The target was a DUF1828 domain-containing protein from Pseudomonas.

Target sequence: MNCTHITEAFGLACTHINSGLVYLESPISLSFDGTLIGAYVQDIGQGRVRITDNADTLFHAMTMGVSPNANKAAKLAAIAADCHIALSESGELHASCAEKDVPYYMARFIEAASQISQACDAWRPAPISKFEKIVSKALRAGFPKRVKRDYEVQGASGHNLKFQFALDVESGNPQIIQTVSAQDDKPHWLSVYSTLGKMVDLKNAAPQARRLVILESANPQDVGKAASALAESASVLVFKTASQLIEDIRSLAA

Starting minibinder sequence: MDEFTDEEIEEIAEEVYEALVNGELDMFELAVHLEDEYGVDLDELSKSQKRILREALWEAFQYLN

Modelled complex:
């Protein structure tokens, strides 16, 4: 037994792509989806290679709902740099090295990708409610290319208010939309009060702002109470069907 | 996502490929771009649809490198 035999059995699977390109797949998986970590190794001449994931690590993070902002992208770049691996501005993990150094850089690449996946897993957004998803799909179907998610606007308190949706943000007076889900056939009252507070703050900052709350259908008496509580601060619609919601929103704009 | 067929995702993937290779898009913008331009939520796509997009990304970065 010698070191060469042990190194060759280390568990990397190699796929030949063409005369200057192979794909190496490790037995180590990304933290969030179990995809095996791998990289392309490309001959770039003069005994050197380029190791790259073609941005696959970030792609998998995004399929899990993680979309890093500039601060988080810088943190991911720092993680990669600590492993002697670069994270490019385009989102690619890569390194260049001499062919003899591929085992070292491949190990560092796997380490970088693994640590990046763990950081991204910690950044996963909380699951959005089923009702919010239903409304999101309805709005995008009825108003294609006009819907912005997670819209932020400054309130009278000076706080940055975040709303689930806005229609026509480039118009200068978008329709701002928040949903309130039901729990046990009743409005979720914590969400009712949170929404009321945000809508009042927005109304005080910009009285002309177009404000809409969409309530999930529930017990009619309790939904009526929630609608009454919100009616001073915003327009209120009770969700019935996607088609009815779109018609109702169009009627508000008319 | 029951509103998108695999063929519709293939068309979107071709446009994403072109935007990537032309430098008009980077990976940090991808999720927002798909949502804003096409109404596509990456995290709600089927496995086959995610694979279609993944293959377009692989081709784009192979072209750039």
């Amino acid at each position: 037994m010698n070191c060469t035999h042990i190194t060759e059995a280390f568990g990397l699977a190699c796929t030949h792509i063409n005369s200057g390109l192979v794909y190496l797949e490790s037995p180590i998986s990304l933290s969030f989806d179990g995809t095996l970590i791998g990289a392309y190794v490309q001959d770039i001449g003069q005994g050197r290679v380029r190791i790259t994931d073609n941005a696959d690590t970030l792609f998998h993070a995004m399929t899990m709902g993680v979309s890093p902002n500039a601060n988080k992208a810088a943190k991911l770049a720092a993680i990669a740099a600590d492993c002697h691996i670069a994270l490019s501005e385009s989102g690619e993990l890569h390194a260049s090295c001499a062919e003899k150094d591929v085992p070292y850089y491949m190990a560092r690449f796997i380490e970088a990708a693994s640590q990046i996946s763990q950081a991204c897993d910690a950044w996963r957004p909380a699951p959005i409610s089923k009702f919010e998803k239903i409304v999101s799909k309805a709005l995008r179907a009825g108003f294609p290319k006009r819907v912005k998610r997670d819209y932020e606007v400054q309130g009278a308190s000076g706080h940055n208010l975040k709303f689930q949706f806005a229609l026509d943000v480039e118009s200068g007076n978008p329709q701002i939309i928040q949903t309130v889900s039901a729990q046990d056939d009743k409005p979720h009252w914590l969400s009712v009060y949170s929404t009321l507070g945000k809508m009042v703050d927005l109304k005080n900052a910009a009285p002309q702002a177009r404000r809409l709350v969409i309530l999930e259908s529930a017990n009619p008496q309790d939904v009526g109470k929630a609608a009454s509580a919100l009616a001073e601060s915003a327009s209120v619609l009770v969700f019935k069907t996607a088609s009815q919601l779109i018609e109702d929103i169009r009627s508000l704009a008319a | 996502m029951d509103e998108f067929t695999d063929e519709e995702i293939e068309e979107i993937a071709e446009e994403v490929y072109e935007a990537l290779v032309n430098g008009e898009l980077d990976m940090f913008e991808l999720a927002v771009h798909l949502e804003d331009e096409y109404g596509v939520d990456l995290d709600e796509l089927s496995k086959s649809q995610k694979r279609i997009l993944r293959e377009a990304l692989w081709e784009a970065f192979q072209y750039l490198n």

All structures and effects on binding described here were predicted by computer, and none was measured.

## Mutant 1: D26N and F28N

In the starting binder, Asp26 lay in a loop against the target's Ser90, while Phe28, on helix 2, nestled among target residues Leu58, Ala73, Leu87, Glu89, Ser90 and Gly91. Both became asparagine.

Computed binding fell steeply, and the starting design remained the parent sequence. The model could not place the mutant reliably. A small polar amide is probably a poor replacement for a phenyl ring in this partly hydrophobic pocket, although the two substitutions were not tested apart.

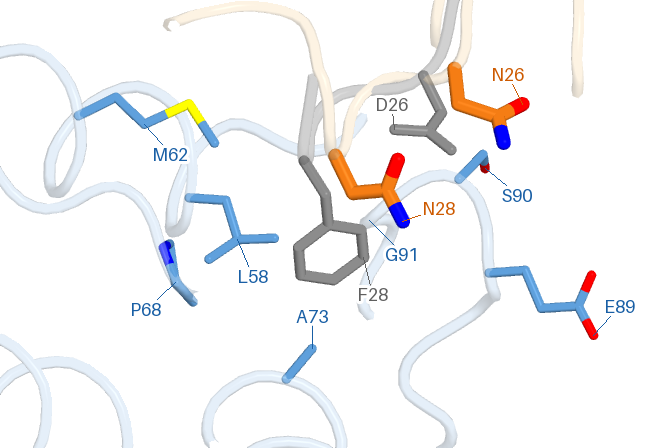
D26N and F28N overlaid on the earlier pose, with old side chains in gray, new ones in orange, and target residues including Leu58, Ala73 and Ser90 in blue. These views use one predicted model apiece and draw its polar contacts as dashes; some don't hold up in repeat predictions, and the text doesn't count them.

## Mutant 2: D43T

The binder's loop residue Asp43, which only grazed the target from Met62 to Gly65, was changed to threonine.

This mutant came out ahead in the prediction and became the parent sequence. Thr43 made equally faint contact. Elsewhere, binder Leu30 now met the target's Phe59, and binder Asp41 lost its salt bridges to target Arg140 and Arg149. Removing a charge beside an uncharged surface may have helped, but the contacts offer no clear explanation.

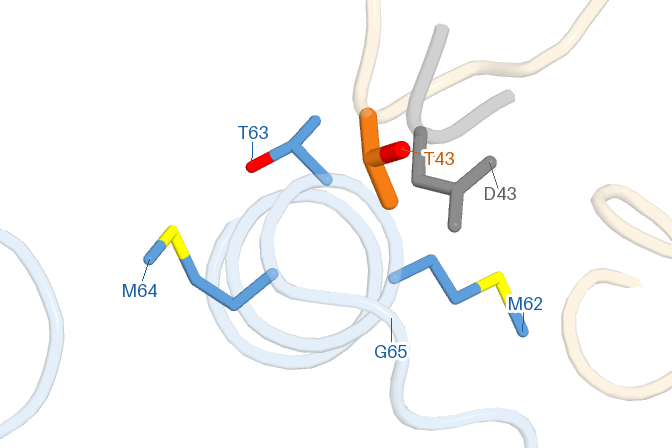
D43T beside target residues Met62, Thr63, Met64 and Gly65.

## Mutant 3: E35Q and R54Y

Two charged binder residues were replaced together. Glu35, on helix 2, had formed salt bridges with the target's Arg140 and Arg149. Arg54, on helix 3, had paired with target Asp56 and leaned on Phe59.

The combination was predicted to impair binding and was dropped. Gln35 still rested against Arg140, while Tyr54 touched Asp56 and Phe59 and hydrogen-bonded to the target's Tyr40. Neither neutral side chain could form a salt bridge, and the new hydrogen bond apparently did not make up the difference.

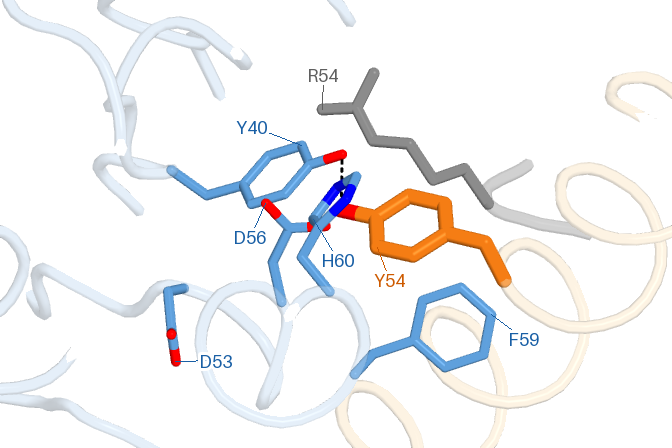
R54Y with target residues Tyr40, Asp56 and Phe59.

## Mutant 4: E35D

Here the binder's Glu35, partner of target Arg140 and Arg149, was shortened to aspartate.

Computed binding was essentially unchanged, so the parent sequence kept glutamate. Asp35 retained the salt bridge to Arg140 alone, suggesting that an acid at this position need not reach both arginines.

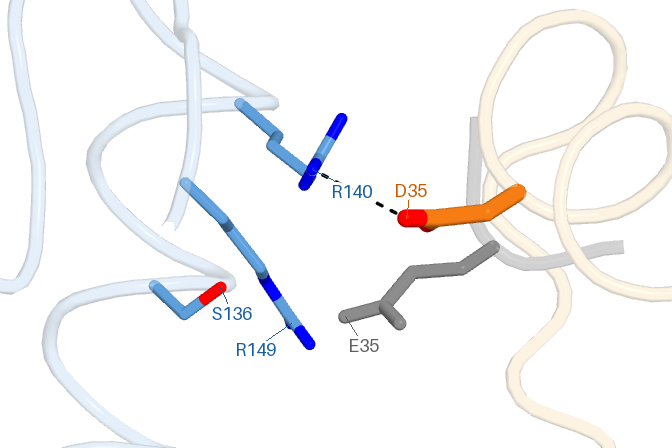
E35D near target residues Ser136, Arg140 and Arg149.

## Mutant 5: L57I

Leu57, on binder helix 3, sat against the target's Phe59. It was exchanged for its isomer, isoleucine.

By the model, the mutant was more likely to bind, and L57I was carried forward. Ile57 still touched Phe59, but the surrounding contacts shifted. Binder Leu42 took over from Leu30 at that ring, for example, and binder Asp26 settled against target Ser90. Branching closer to the backbone may have improved the hydrophobic fit around Phe59.

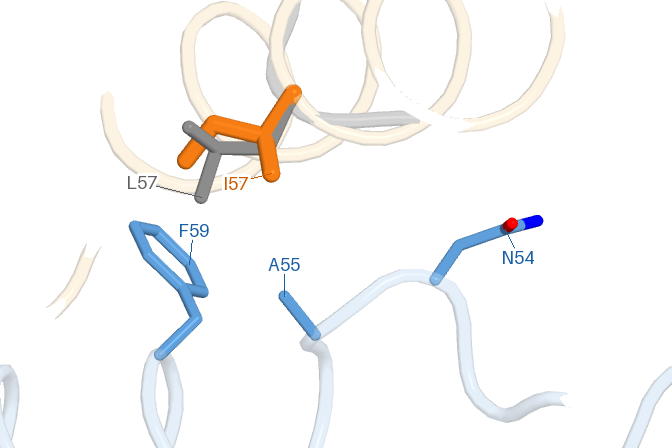
L57I with target residues Asn54, Ala55 and Phe59.

## Mutant 6: L53I

The same exchange was made one helical turn away at binder Leu53, another neighbor of the target's Phe59.

The prediction put this mutant level with the parent sequence, and it was not adopted. Ile53 preserved the contact with Phe59, so either aliphatic shape seemed to serve.

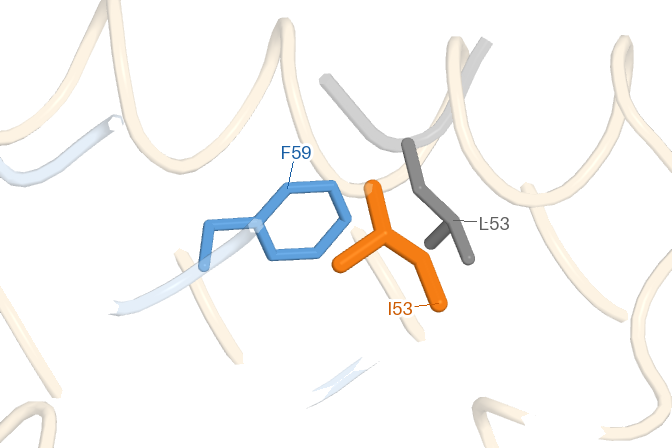
L53I next to the target's Phe59.

## Mutant 7: D36P and E37V

On binder helix 2, Asp36 had no consistent contact with the target, and Glu37 only brushed its Lys145. They became proline and valine, respectively.

The mutant was inferior by the score and was set aside. Pro36 skimmed target residues Lys145 to Val147, Val37 remained marginally in touch with Lys145, and binder Leu42 lost contact with target Phe59. The cost may have been structural, since proline lacks the amide hydrogen used in helical bonding and valine is a weak helix former. Losing two acids near a basic surface could also have mattered.

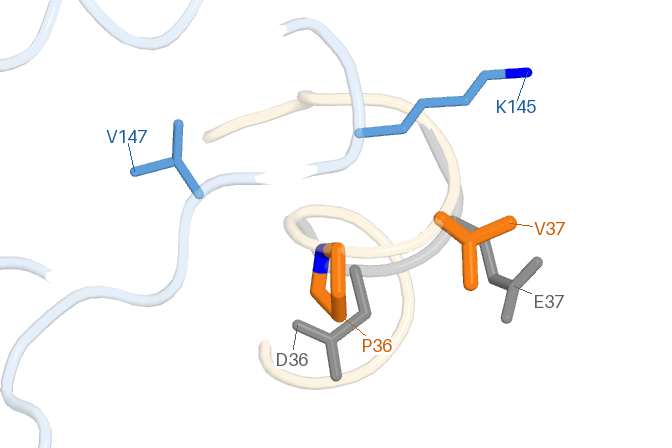
D36P and E37V near target Lys145 and Val147, with the old binder superimposed on the new pose.

## Mutant 8: L42Y and F61R

The binder's loop residue Leu42 lay against target Phe59 and Met62, and its helix 3 residue Phe61 covered target Asn54, Ala55, Ser90 and Glu92. Tyrosine replaced the leucine, and arginine the phenylalanine.

The model judged this mutant far less likely to bind, and it was discarded. No trustworthy arrangement of the complex emerged. Tyrosine may have crowded a site suited to leucine, or arginine may have failed to replace a flat nonpolar ring; their effects could not be separated.

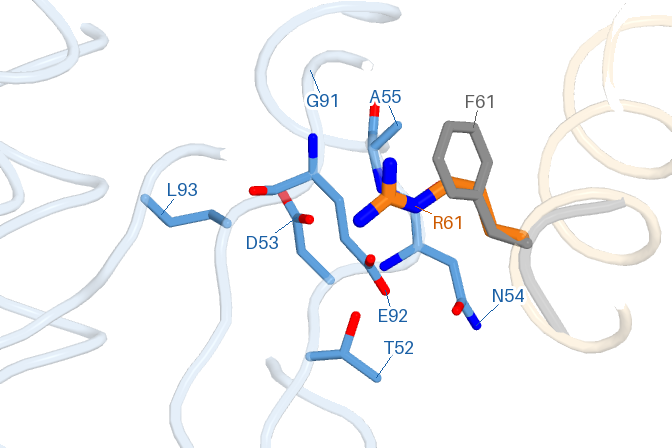
F61R overlaid on the earlier pose, with target residues including Asn54, Ala55 and Glu92.

## Mutant 9: E35Q and R54I

Binder Glu35, then paired with target Arg140, again became glutamine. Binder Arg54, which bridged to target Asp56 and touched Phe59, became isoleucine.

Computed binding went down, leaving the parent sequence in place. Gln35 hardly reached the target's arginines, and Ile54 kept only the contact with Phe59. As in mutant 3, the loss of salt bridges is a plausible cause, though neither mutant showed which position mattered more.

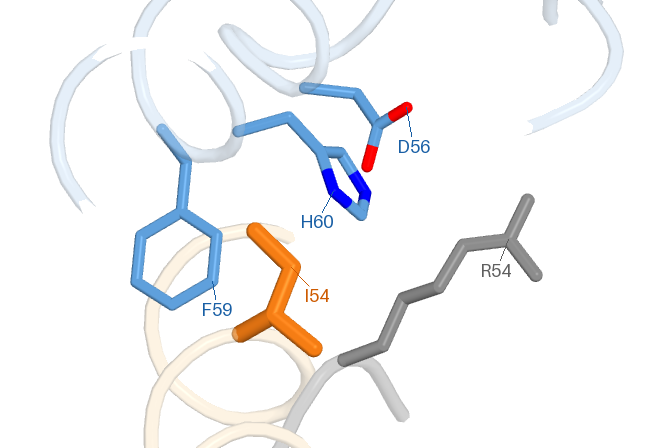
R54I with target residues Asp56, Phe59 and His60.

## Mutant 10: F28H

Histidine replaced the binder's Phe28, whose ring was surrounded by target Leu58, Pro68, Ala73, Leu87, Glu89 and Gly91.

This single substitution was predicted to impair binding severely and was rejected. His28 touched Leu58 and hydrogen-bonded to the backbone of Glu89, but no longer reached Pro68, Ala73, Leu87 or Gly91. The backbone hydrogen bond between binder Met27 and target Ser90 also disappeared. The smaller, more polar ring probably left the pocket underfilled and unsettled its neighbor.

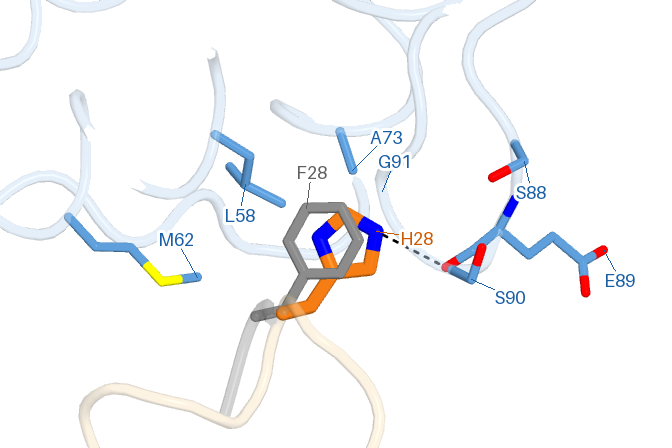
F28H among target residues including Leu58, Ala73, Glu89 and Ser90.

## Mutant 11: F28S and N65Q

Binder Phe28, in that same pocket, became serine. The binder's C-terminal Asn65, hydrogen-bonded to target Arg50 and Glu92, was lengthened to glutamine.

The mutant came out far behind in the prediction and was not kept. Its position on the target was too uncertain to assign contacts. An emptied pocket would agree with the F28H result, but N65Q may have contributed too.

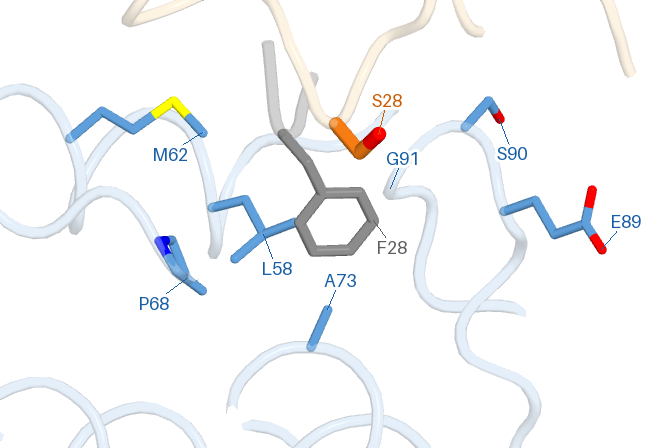
F28S overlaid on the earlier pose, with target residues including Leu58, Pro68 and Ala73.

## Mutant 12: A31I and W58L

Ala31, on binder helix 2, scarcely reached the target's Met62 and Ser67. Trp58, on binder helix 3, lay against target Leu21, Tyr40 and Asn54, with a hydrogen bond to Tyr40. The alanine grew to isoleucine and the tryptophan shrank to leucine.

Computed binding went up, and both substitutions entered the parent sequence. Ile31 fitted against target Met62, Gly65 and Ser67, while the binder's new Leu58 met target Asn54 and Asp56. Binder Met27 also gained contacts with target Leu58 and Met62, and binder Gln62 reached Leu21. Fuller packing around Met62 is a reasonable explanation, but neither substitution can be credited alone.

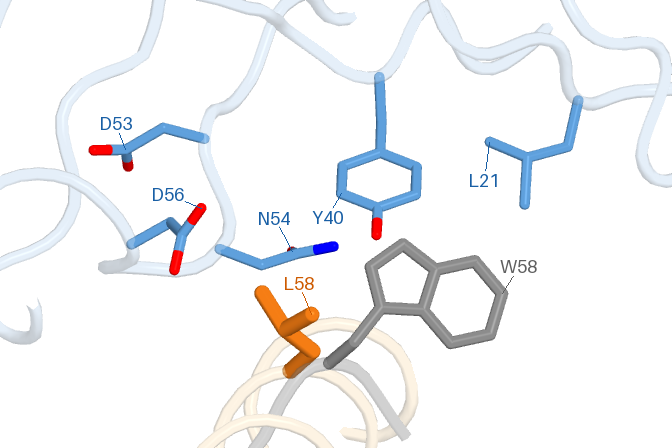
W58L with target residues Leu21, Tyr40, Asn54 and Asp56.

## Mutant 13: M27D and D41G

Met27, on binder helix 2, contacted target Ala55, Leu58, Phe59, Met62, Ser90 and Gly91. The binder's loop residue Asp41 was by now paired again with target Arg140 and Arg149. They became aspartate and glycine, respectively.

By the score, this mutant was greatly inferior, and it went no further. The model found no dependable binding position. Burying a carboxylate among nonpolar side chains would probably be costly, while glycine would forfeit the salt bridges and might loosen the loop.

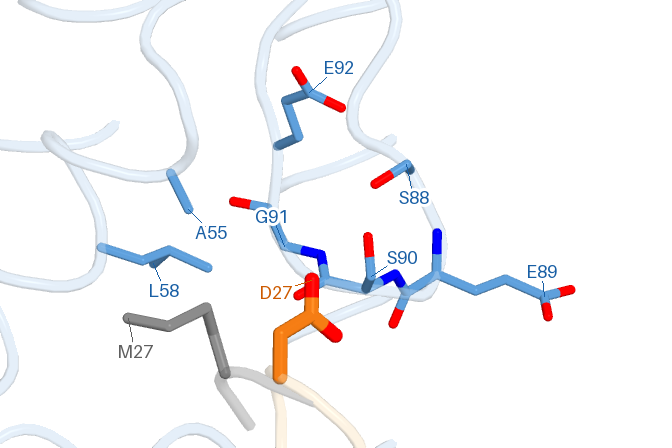
M27D overlaid on the earlier pose, with target residues including Ala55, Leu58 and Ser90.

## Mutant 14: F28W and N65P

Binder Phe28, touching target Leu58, Pro68, Ala73, Glu89 and Gly91, was enlarged to tryptophan. Binder Asn65, still bonded to target Arg50 and Glu92, became proline.

Computed binding dropped sharply, and the parent sequence stood. Trp28 occupied the pocket and hydrogen-bonded to the Glu89 backbone, but the adjacent Met27 lost its contacts with target Leu58 and Met62. Pro65 made no lasting contact. The bulkier ring may have displaced Met27, the lost terminal hydrogen bonds may have mattered, or both.

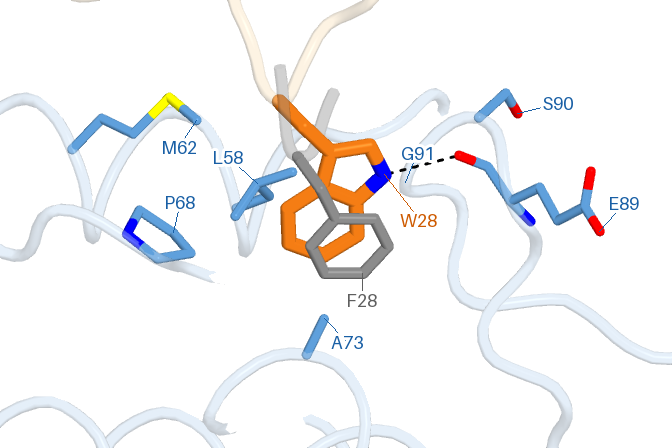
F28W among target residues including Leu58, Pro68, Ala73 and Glu89.

## Mutant 15: D41E

The binder's Asp41, which bridged to target Arg140 and Arg149, was extended to glutamate.

The model saw little difference in binding, and aspartate was retained. Glu41 paired only with Arg140. Like E35D, this suggested that the exact pairing with these flexible arginines was unimportant.

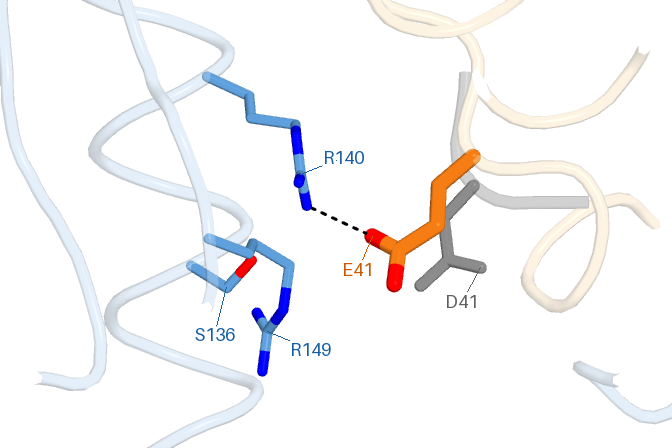
D41E near target residues Ser136, Arg140 and Arg149.

## Mutant 16: M27S

Serine replaced binder Met27, whose contacts included the target's nonpolar Ala55, Leu58, Phe59 and Met62.

The mutant was much less likely to bind, by the model, and Met27 stayed. No reliable complex was predicted. Because serine is uncharged, losing the long hydrophobic side chain seemed sufficient to cause the drop, and that loss could also account for mutant 13.

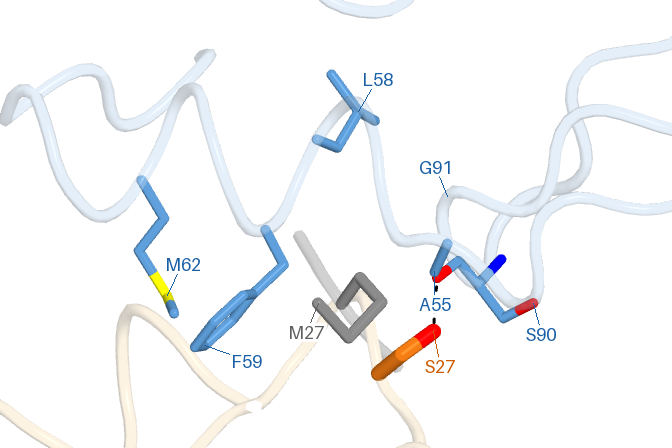
M27S with target residues including Ala55, Leu58, Phe59 and Met62.

## The resulting design

Mutant 12 was the best overall. Carrying A31I, D43T, L57I and W58L, it came out far ahead of the starting design in the prediction.

Final sequence: MDEFTDEEIEEIAEEVYEALVNGELDMFELIVHLEDEYGVDLTELSKSQKRILREAILEAFQYLN

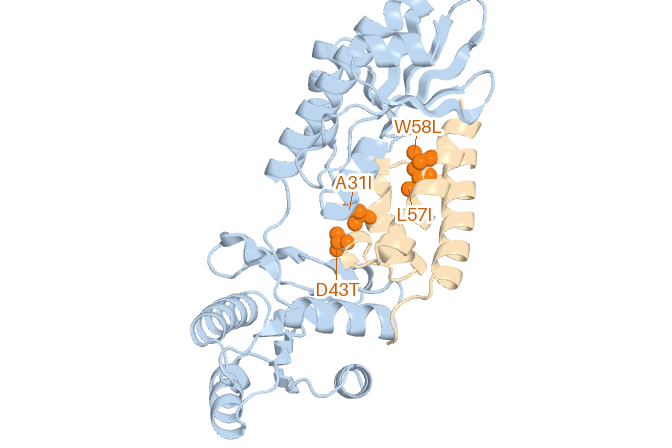
The final complex, with the target in pale blue, the binder in pale orange, and side chains that differ from the start as orange spheres.

The predictions favored a binder anchored by Met27 and Phe28, the two positions where a single substitution caused a large loss. Position 27 called for a long nonpolar side chain on the target's Leu58, Phe59 and Met62, with its backbone bonded to Ser90. Position 28 favored phenylalanine in the neighboring pocket. Around these anchors, the best design placed aliphatic residues at binder positions 31, 42, 53 and 57 against target Phe59 or Met62, leucine at 58 beside target Asn54, and Phe61 over target Ala55.

Among polar contacts, the predictions supported keeping binder Arg54 opposite target Asp56 together with an acid at 35, and either acid served at 35 or 41. Threonine was preferred to aspartate at 43. Binder Phe61 and Asn65 are sensible to retain, though neither was tested alone. The changes to avoid, by the model, were smaller polar residues at 27 or 28 and, on less direct evidence, tryptophan at 28, neutralizing both 35 and 54, and poor helix formers at 36 and 37.